Mutating an antibody Fv against a Hydrotalea rhodanese-related sulfurtransferase

The target is a rhodanese-related sulfurtransferase from Hydrotalea: MNFAERDFVSKRFISGQQPVQHYLKDFFRNGAIIIDIRPNDAYHQEHIKGTTNIPLEKLKLAIPALKQINRVYILVCETGASSSIAVNMLRNEGIEAYNGGCWKQISEIVLN

The starting Fv, with heavy (HC) and light (LC) chains each numbered sequentially: VH: QVQLQESGPGLVAPSQSLSITCTVSGFSLTIFFVNWVRQPPGKGLEWLGMINGNGVTRYNSALKSRLSISKDNSKSQVFLKMNSLHTDDTARYYCARQPFGTLDYWGQGTTVTVSS VL: DIVLTQSPASLSASVGETVTITCRASGNIGNNLAWYQQKQGKSPQLLVYYASRLADGVPSRFSGSGSGTQYSLKINSLQPDDFGSYYCQHKGNQITFGGGTKLEIK

Co-folded model of the target and the binder:
Amino acid sequence: MNFAERDFVSKRFISGQQPVQHYLKDFFRNGAIIIDIRPNDAYHQEHIKGTTNIPLEKLKLAIPALKQINRVYILVCETGASSSIAVNMLRNEGIEAYNGGCWKQISEIVLN
Amino acid sequence: QVQLQESGPGLVAPSQSLSITCTVSGFSLTIFFVNWVRQPPGKGLEWLGMINGNGVTRYNSALKSRLSISKDNSKSQVFLKMNSLHTDDTARYYCARQPFGTLDYWGQGTTVTVSS
Amino acid sequence: DIVLTQSPASLSASVGETVTITCRASGNIGNNLAWYQQKQGKSPQLLVYYASRLADGVPSRFSGSGSGTQYSLKINSLQPDDFGSYYCQHKGNQITFGGGTKLEIK
């Protein structure tokens, strides 16, 4: 039942580990900020309200401000690949960040 | 249920190395950060360092030259190594899970005594 | 790096009293301050994060407040189970703890 439906762990029931998606709702409820790293044009055409746009190519320049704000960040992009790069960039700076995957799907994950 | 448990040597001679294992359950080491904190007898808490989900480490700058943190995600284990021990390194050593810049779950701690 | 100075270092109080413990940061920490309780012989337990948010299961008689460089933990109607040590903590580039406050029964 829950086992097949969720990727709770690698081999059914072993460690009780959960994928990052399991925690994103709790992170959002506790004040994590969602950063959409898509290009500004793509963001303006369509995005989820309440997110912040910082295109990937400008993210390094934003790091000092993100450190000062000192919050937890959820990174989203078109497919999840670029947001993985963004998460690594922030984590290398000691910032707590998580991969939120595709921007279209994040609202279903954090609000439902 | 989230759990962390430390396992260490108990008694270690000065100048030797300390190795402690933190075994975790109920969460993934690829997602959450794990921190090491120590507490000498009757004294306060001292942060030692952390390892994040991607394996990036940060260390207390005063102790950095003697510390090494690593992990094995498949075994759900985090390792602390400290070289060149002094009697001042006698303490209870904790591992703790980090969300939101805080340490929400702690192990019970393991006492390490550095003595001749 | 941020230095956290807790005061008082120790405090004696009776059951039913209200006590306040303070934590002063050497620079503005933007409410990124947590409080921990450590009972004798036990591991620390998170009480407060983001200066004023209670961790799950923490009784409402605990409250955190402050901003900038000055932060406080207040315990209303002190219970026997509240005696022990309290630590503030900040996360910047490193995690730092205050020196602790030992709360003893009078």
């Amino acid at each position: 039942m829950n086992f097949a439906e969720r990727d709770f762990v690698s081999k059914r029931f072993i460690s009780g580990q959960q994928p990052v998606q399991h925690y994103l709702k709790d992170f959002f409820r506790n004040g994590a900020i969602i950063i959409d790293i898509r290009p500004n044009d793509a963001y303006h055409q369509e995005h989820i309200k309440g997110t912040t746009n910082i295109p990937l190519e400008k993210l390094k320049l934003a790091i000092p401000a993100l450190k000062q704000i000192n919050r937890v960040y959820i990174l989203v992009c078109e497919t999840g690949a670029s947001s993985s790069i963004a998460v690594n960039m922030l984590r290398n700076e000691g910032i707590e960040a998580y991969n939120g995957g595709c921007w279209k799907q994040i609202s279903e994950i954090v609000l439902n | 249920q989230v759990q962390l448990q430390e396992s260490g040597p108990g008694l270690v001679a000065p100048s030797q190395s300390l190795s402690i294992t933190c075994t975790v359950s109920g969460f993934s080491l690829t997602i959450f950060f794990v921190n090491w904190v120590r507490q000498p007898p009757g004294k306060g808490l001292e942060w030692l360092g952390m390892i994040n989900g991607n394996g990036v480490t940060r260390y207390n700058s005063a102790l950095k030259s003697r510390l090494s943190i690593s992990k094995d995600n498949s075994k759900s284990q985090v390792f602390l190594k400290m070289n060149s021990l002094h009697t001042d390194d006698t303490a209870r050593y904790y591992c703790a899970r980090q969300p939101f810049g805080t340490l929400d779950y702690w192990g019970q701690g393991t006492t390490v005594t550095v003595s001749s | 790096d941020i230095v956290l100075t807790q005061s008082p270092a120790s405090l004696s109080a009776s059951v039913g009293e209200t006590v306040t413990i303070t934590c002063r940061a050497s620079g503005n920490i933007g409410n990124n301050l947590a409080w921990y309780q450590q009972k004798q012989g036990k591991s620390p337990q998170l009480l407060v994060y983001y200066a004023s948010r209670l961790a799950d299961g923490v009784p409402s008689r605990f409250s955190g407040s402050g901003s900038g460089t000055q932060y406080s933990l207040k315990i209303n109607s002190l219970q026997p189970d509240d005696f022990g040590s309290y630590y503030c903590q900040h996360k910047g580039n490193q995690i730092t703890f205050g020196g602790g406050t030992k709360l003893e029964i009078k």

All structures and outcomes are computed, with each effect read from a predicted interface score and none confirmed by experiment.

Round 1 combines HC R58K + HC P99Y + LC N32Q and is superior by the score. HC Tyr99, in CDR-H3, meets target Phe27 and hydrogen-bonds to Asn30, whereas proline only grazed Glu96. The longer LC Gln32 adds hydrogen bonds to target Ile69 and Asn70, while HC Lys58 loses arginine's bond to the target Asn92 backbone. No mutation can be credited alone, and all three are kept.

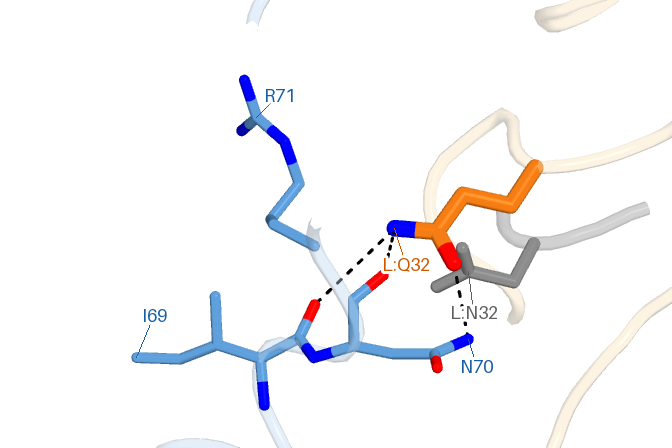
LC N32Q beside target Ile69, Asn70 and Arg71, with the old side chain gray, the new one orange and target residues blue. Throughout, dashed lines are the polar contacts of just the one model drawn; only those that persist from model to model count as bonds in the text.

Round 2 tries HC G101T, which is inferior. The glycine backbone in CDR-H3 hydrogen-bonds to target Glu96; threonine loses that bond and only brushes Val72 as the Fv moves. A branched side chain probably keeps the loop from approaching so closely. Glycine stays.

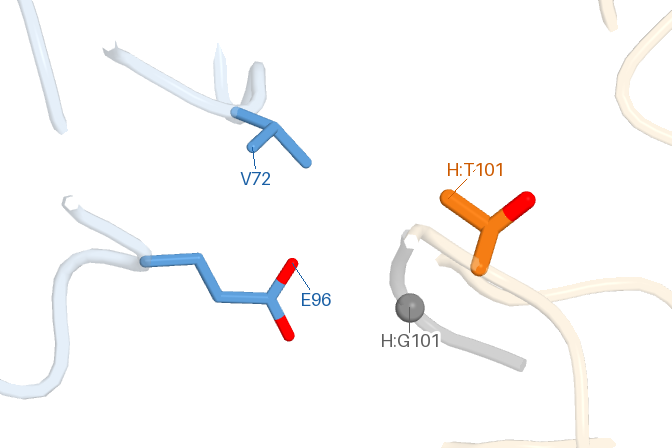
HC G101T with target Val72 and Glu96.

In round 3, HC N54S + V56Q + Q98F leaves the score essentially unchanged. HC Ser54 retains asparagine's hydrogen bonds to target Asn88 and Arg91, and HC Gln56 adds one to the Asn92 backbone. HC Phe98 trades a bond to target Glu96 for packing. Gains and losses may cancel, and none of the three is adopted.

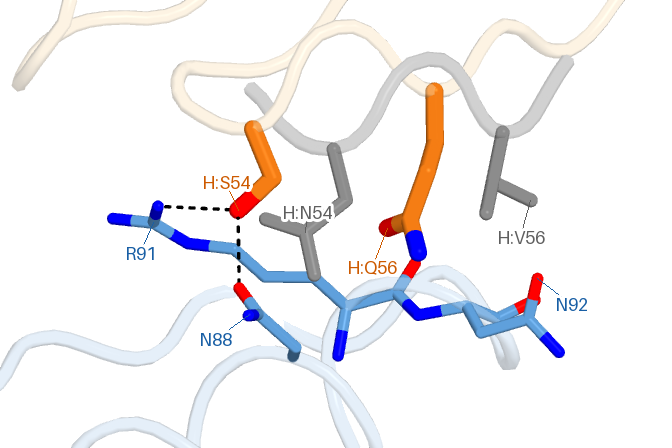
HC V56Q and N54S with target Asn88, Arg91 and Asn92.

Round 4, HC F33E + LC Q32A, gives an inferior design. The HC Phe33 ring lay against target Arg91 and Glu96, but glutamate hardly reaches Glu96 and shares its charge. LC Ala32 cannot make glutamine's side-chain hydrogen bonds at target Ile69 and Asn70. The Fv repositions, either loss could be responsible, and both mutations are dropped.

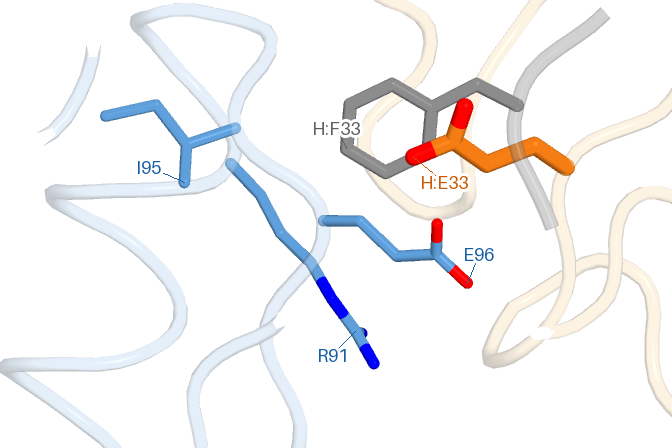
HC F33E with target Arg91, Ile95 and Glu96.

Round 5 introduces HC F32R + F33W + F100W and is far inferior by the score. The three phenylalanines covered target Tyr23, Phe27, Val72, Glu96 and neighbouring residues. Added charge or bulk may disrupt that fit, but the variant cannot be placed reliably, so the cause remains open. It is discarded.

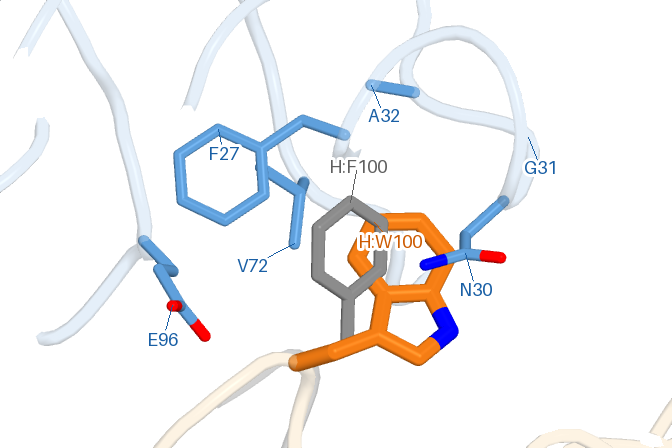
HC F100W with target Phe27, Asn30, Gly31, Ala32, Val72 and Glu96.

HC F100K alone, in round 6, is also far inferior. Lysine keeps the backbone bond to target Glu96 and contact with Asn30, but abandons Phe27, Ala32 and Val72. HC Tyr99 and LC Arg53 also lose bonds to target Asn30. A flexible, charged chain seems a poor substitute for a ring in this largely nonpolar patch, and phenylalanine remains.

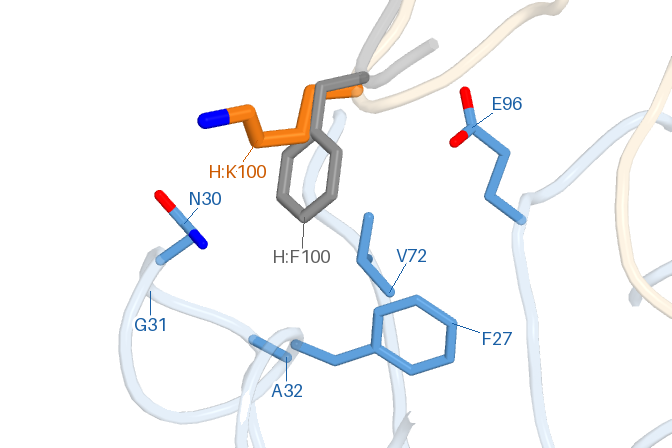
HC F100K with target Phe27, Asn30, Ala32, Val72 and Glu96.

Round 7 pairs HC V56I + LC G92F and scores level with the best design so far. HC Ile56 touches target Asn92 as valine did. LC Phe92, in CDR-L3, lies against target Gln68 and Asn70, where glycine made little contact. Covering these polar residues apparently earns little, and the pair is set aside.

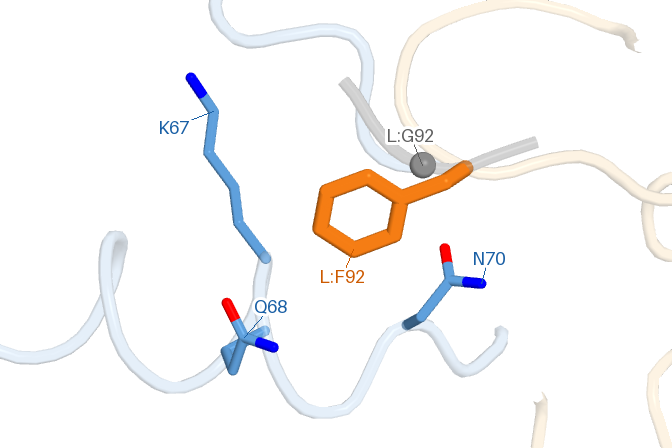
LC G92F with target Lys67, Gln68 and Asn70.

With HC F32L, round 8 is superior by the score. This CDR-H1 residue keeps target Tyr23 and exchanges Phe27 for Tyr98. HC Ile31 and HC Tyr99 now also meet target Tyr23, and the latter's hydrogen bond moves from Asn30 to Asp26. The smaller leucine may let its neighbours settle against the target helix. This becomes the best design so far.

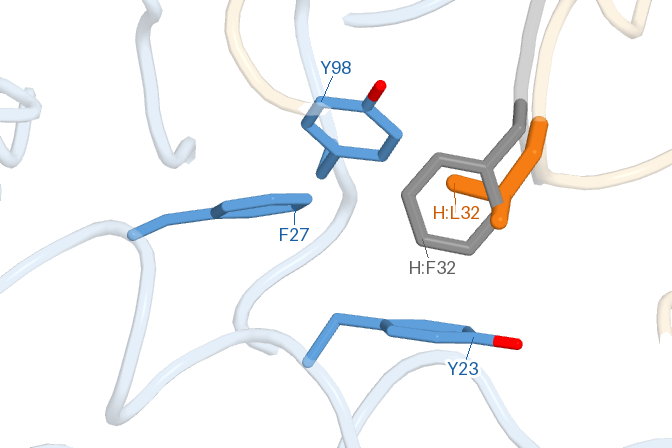
HC F32L with target Tyr23, Phe27 and Tyr98.

Round 9 tests HC G53Y, and the result is far inferior. Glycine, in CDR-H2, scarcely met target Arg91; tyrosine contacts Arg91 and Tyr98 and bonds to the Ala97 backbone. However, the Fv is displaced, and HC Ile31 loses its hold on target Arg91 and Tyr98. The ring appears to gain contacts at a neighbour's expense, so glycine is retained.

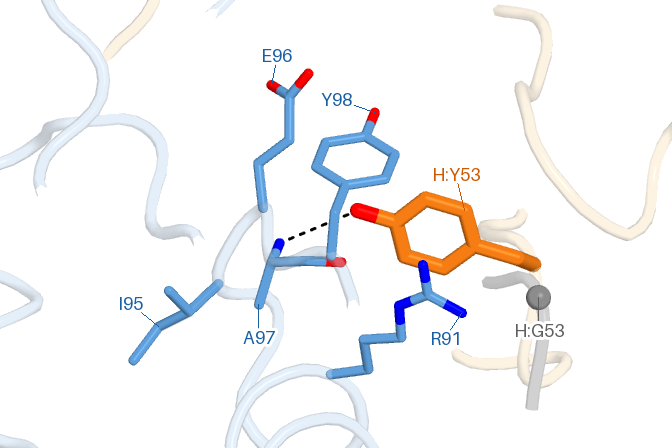
HC G53Y with target Arg91, Glu96, Ala97 and Tyr98.

In round 10, HC L32I + LC R53K proves far inferior. HC Ile32 keeps no consistent target contact, and LC Lys53 loses arginine's hydrogen bond to target Asn30. The Fv moves, taking HC Ile31 off target Pro19 and Val20. Both swaps look conservative, but branching and hydrogen-bond geometry differ. Their effects cannot be separated, and neither is kept.

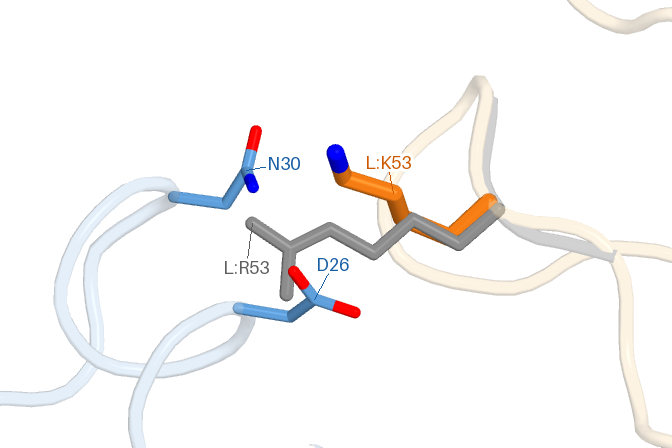
LC R53K with target Asp26 and Asn30, the old binder overlaid on the new pose.

Round 11 makes HC S28F, an inferior change by the score. Serine touched target Gln17, and phenylalanine extends to Gln18, but HC Ile31 again loses target Tyr98 and its backbone bond to Arg91. Bulk here may disturb the seating of CDR-H1. Serine stays.

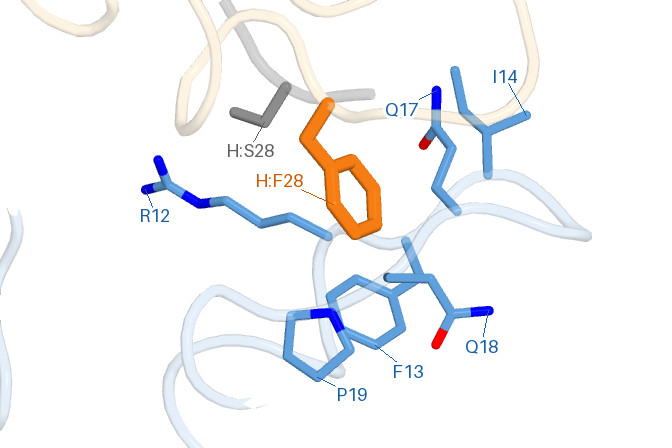
HC S28F with target Gln17, Gln18 and Pro19.

HC I31S, in round 12, is far inferior. Isoleucine nestled among target Pro19, Val20, Tyr23 and Tyr98, whereas serine keeps only the backbone bond to Arg91. The Fv shifts and HC Leu32 leaves target Tyr98. This cluster seems to need a substantial nonpolar partner, and the mutation is rejected.

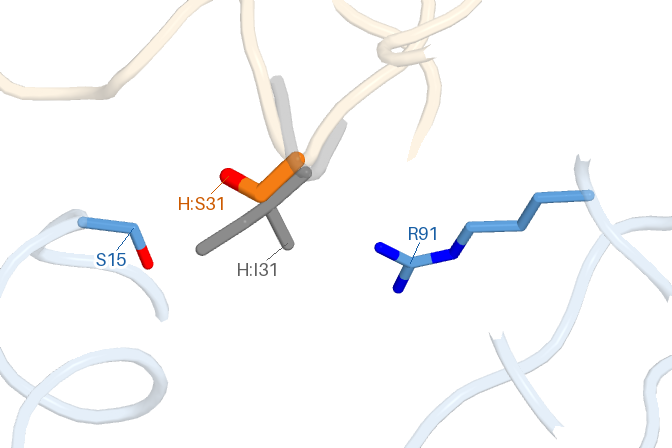
HC I31S with target Ser15 and Arg91, the old binder overlaid on the new pose.

Round 13 examines HC N54Y and finds it inferior. Tyrosine rests against target Val87, Asn88 and Arg91 but forfeits asparagine's hydrogen bonds to the last two. Since serine preserved those bonds in round 3, the site probably favors a small polar group. Asparagine is retained.

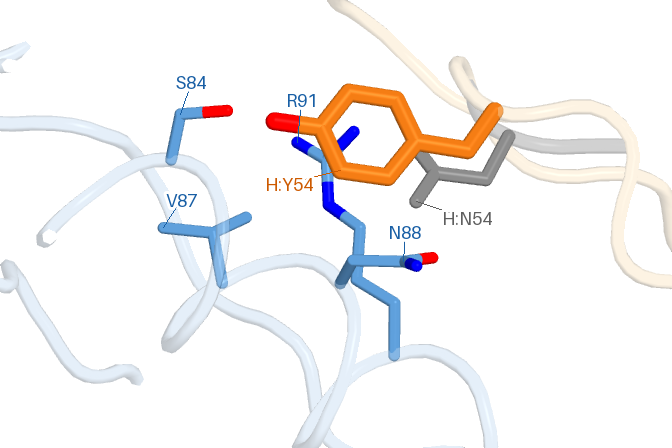
HC N54Y with target Val87, Asn88 and Arg91.

For HC F100Y, round 14 returns an inferior score. The ring keeps most of its contacts and gains hydrogen bonds to the target Asn30 and Ala32 backbones, but it leaves Gly31, and LC Arg53 loses packing against Asn30. The contacts do not clearly explain the decline, though burying a hydroxyl may cost more than its bonds repay. Phenylalanine stays.

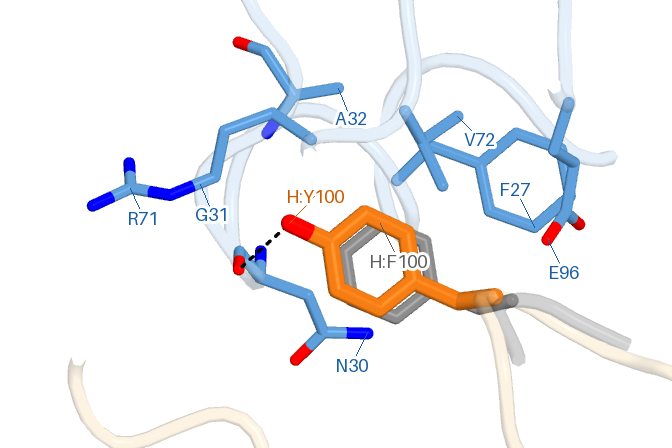
HC F100Y with target Phe27, Asn30, Gly31, Ala32 and Val72.

Round 15, HC I31L, is likewise inferior and is not adopted. Leucine holds target Val20, Tyr23 and Tyr98 but misses Pro19, and HC Ser28 leaves target Gln17 as the Fv moves. The penalty is smaller than with serine, suggesting that nonpolar bulk matters most and isoleucine's shape refines the fit.

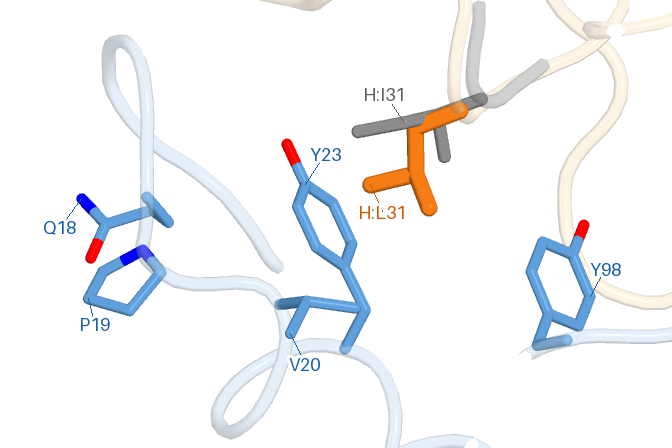
HC I31L with target Pro19, Val20, Tyr23 and Tyr98.

Round 16 joins HC G26L + V56E, which together are superior by the score. HC Leu26 lies against target Gly16, which glycine only skimmed, while HC Glu56 touches Asn92 as valine did. Elsewhere, HC Phe33 gains target Tyr98 and HC Gln98 packs against Glu96, although HC Ile31 loses Pro19 and its bond to Arg91. The gain cannot be assigned to either mutation, and both are carried forward.

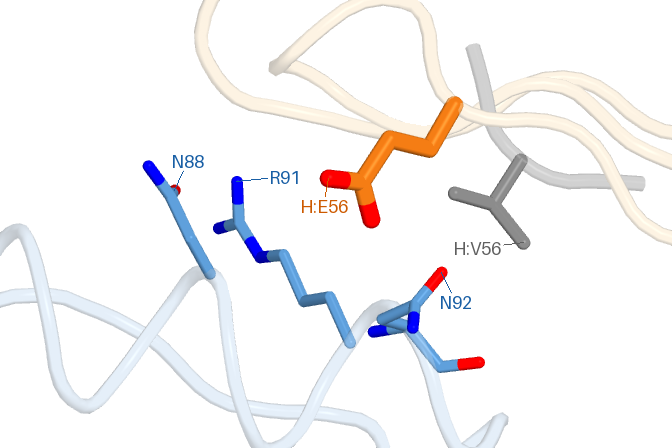
HC V56E with target Asn88, Arg91 and Asn92.

In round 17, HC S28I + G53D is far inferior to the best design so far. The original residues only grazed target Gln17 and Arg91, respectively, and the variant has no trustworthy placement from which to read new contacts. Enlarging either position was unfavorable before, so either could be responsible. Both are dropped.

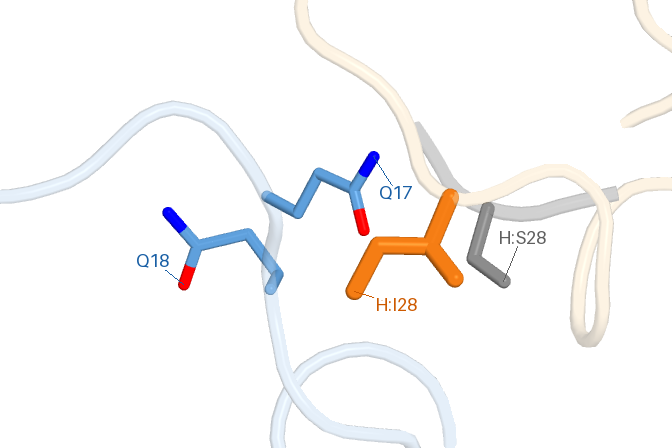
HC S28I with target Gln17 and Gln18, the variant overlaid on the earlier design's pose.

The best design overall comes from round 16 and carries HC G26L + F32L + V56E + R58K + P99Y with LC N32Q. It is far superior to the start by the score, and its interface is predicted with confidence.

Its sequence is: VH: QVQLQESGPGLVAPSQSLSITCTVSLFSLTILFVNWVRQPPGKGLEWLGMINGNGETKYNSALKSRLSISKDNSKSQVFLKMNSLHTDDTARYYCARQYFGTLDYWGQGTTVTVSS VL: DIVLTQSPASLSASVGETVTITCRASGNIGNQLAWYQQKQGKSPQLLVYYASRLADGVPSRFSGSGSGTQYSLKINSLQPDDFGSYYCQHKGNQITFGGGTKLEIK

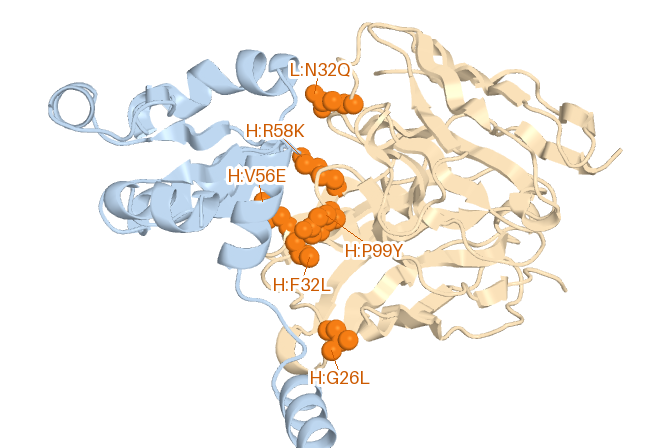
The final complex, with the target pale blue, the binder pale orange and side chains that differ from the start as orange spheres.

The predictions favor closely fitted nonpolar side chains at the center of this interface. HC Phe100 suits the patch formed by target Phe27, Ala32 and Val72, and HC Ile31 and Leu32 suit the surface around target Tyr23. The best design also sets aromatic rings at HC 33, against target Arg91, Glu96 and Tyr98, and at HC 99, against Tyr23, Asp26 and Phe27, although neither was tested alone.

Around this center, the predictions favor hydrogen-bonding partners: a small polar residue at HC 54 for target Asn88 and Arg91, glutamine at LC 32 for Ile69 and Asn70, arginine at LC 53 for Asn30, and glycine at HC 101 for a backbone approach to Glu96. The LC preferences rest on combined mutations. HC 56 appears tolerant of varied side chains. The changes to avoid are added bulk at HC 28, 53, 54 or 101, a small polar residue at HC 31, and a charge or hydroxyl at HC 100. New contacts appear to help little when they displace those already anchoring the Fv.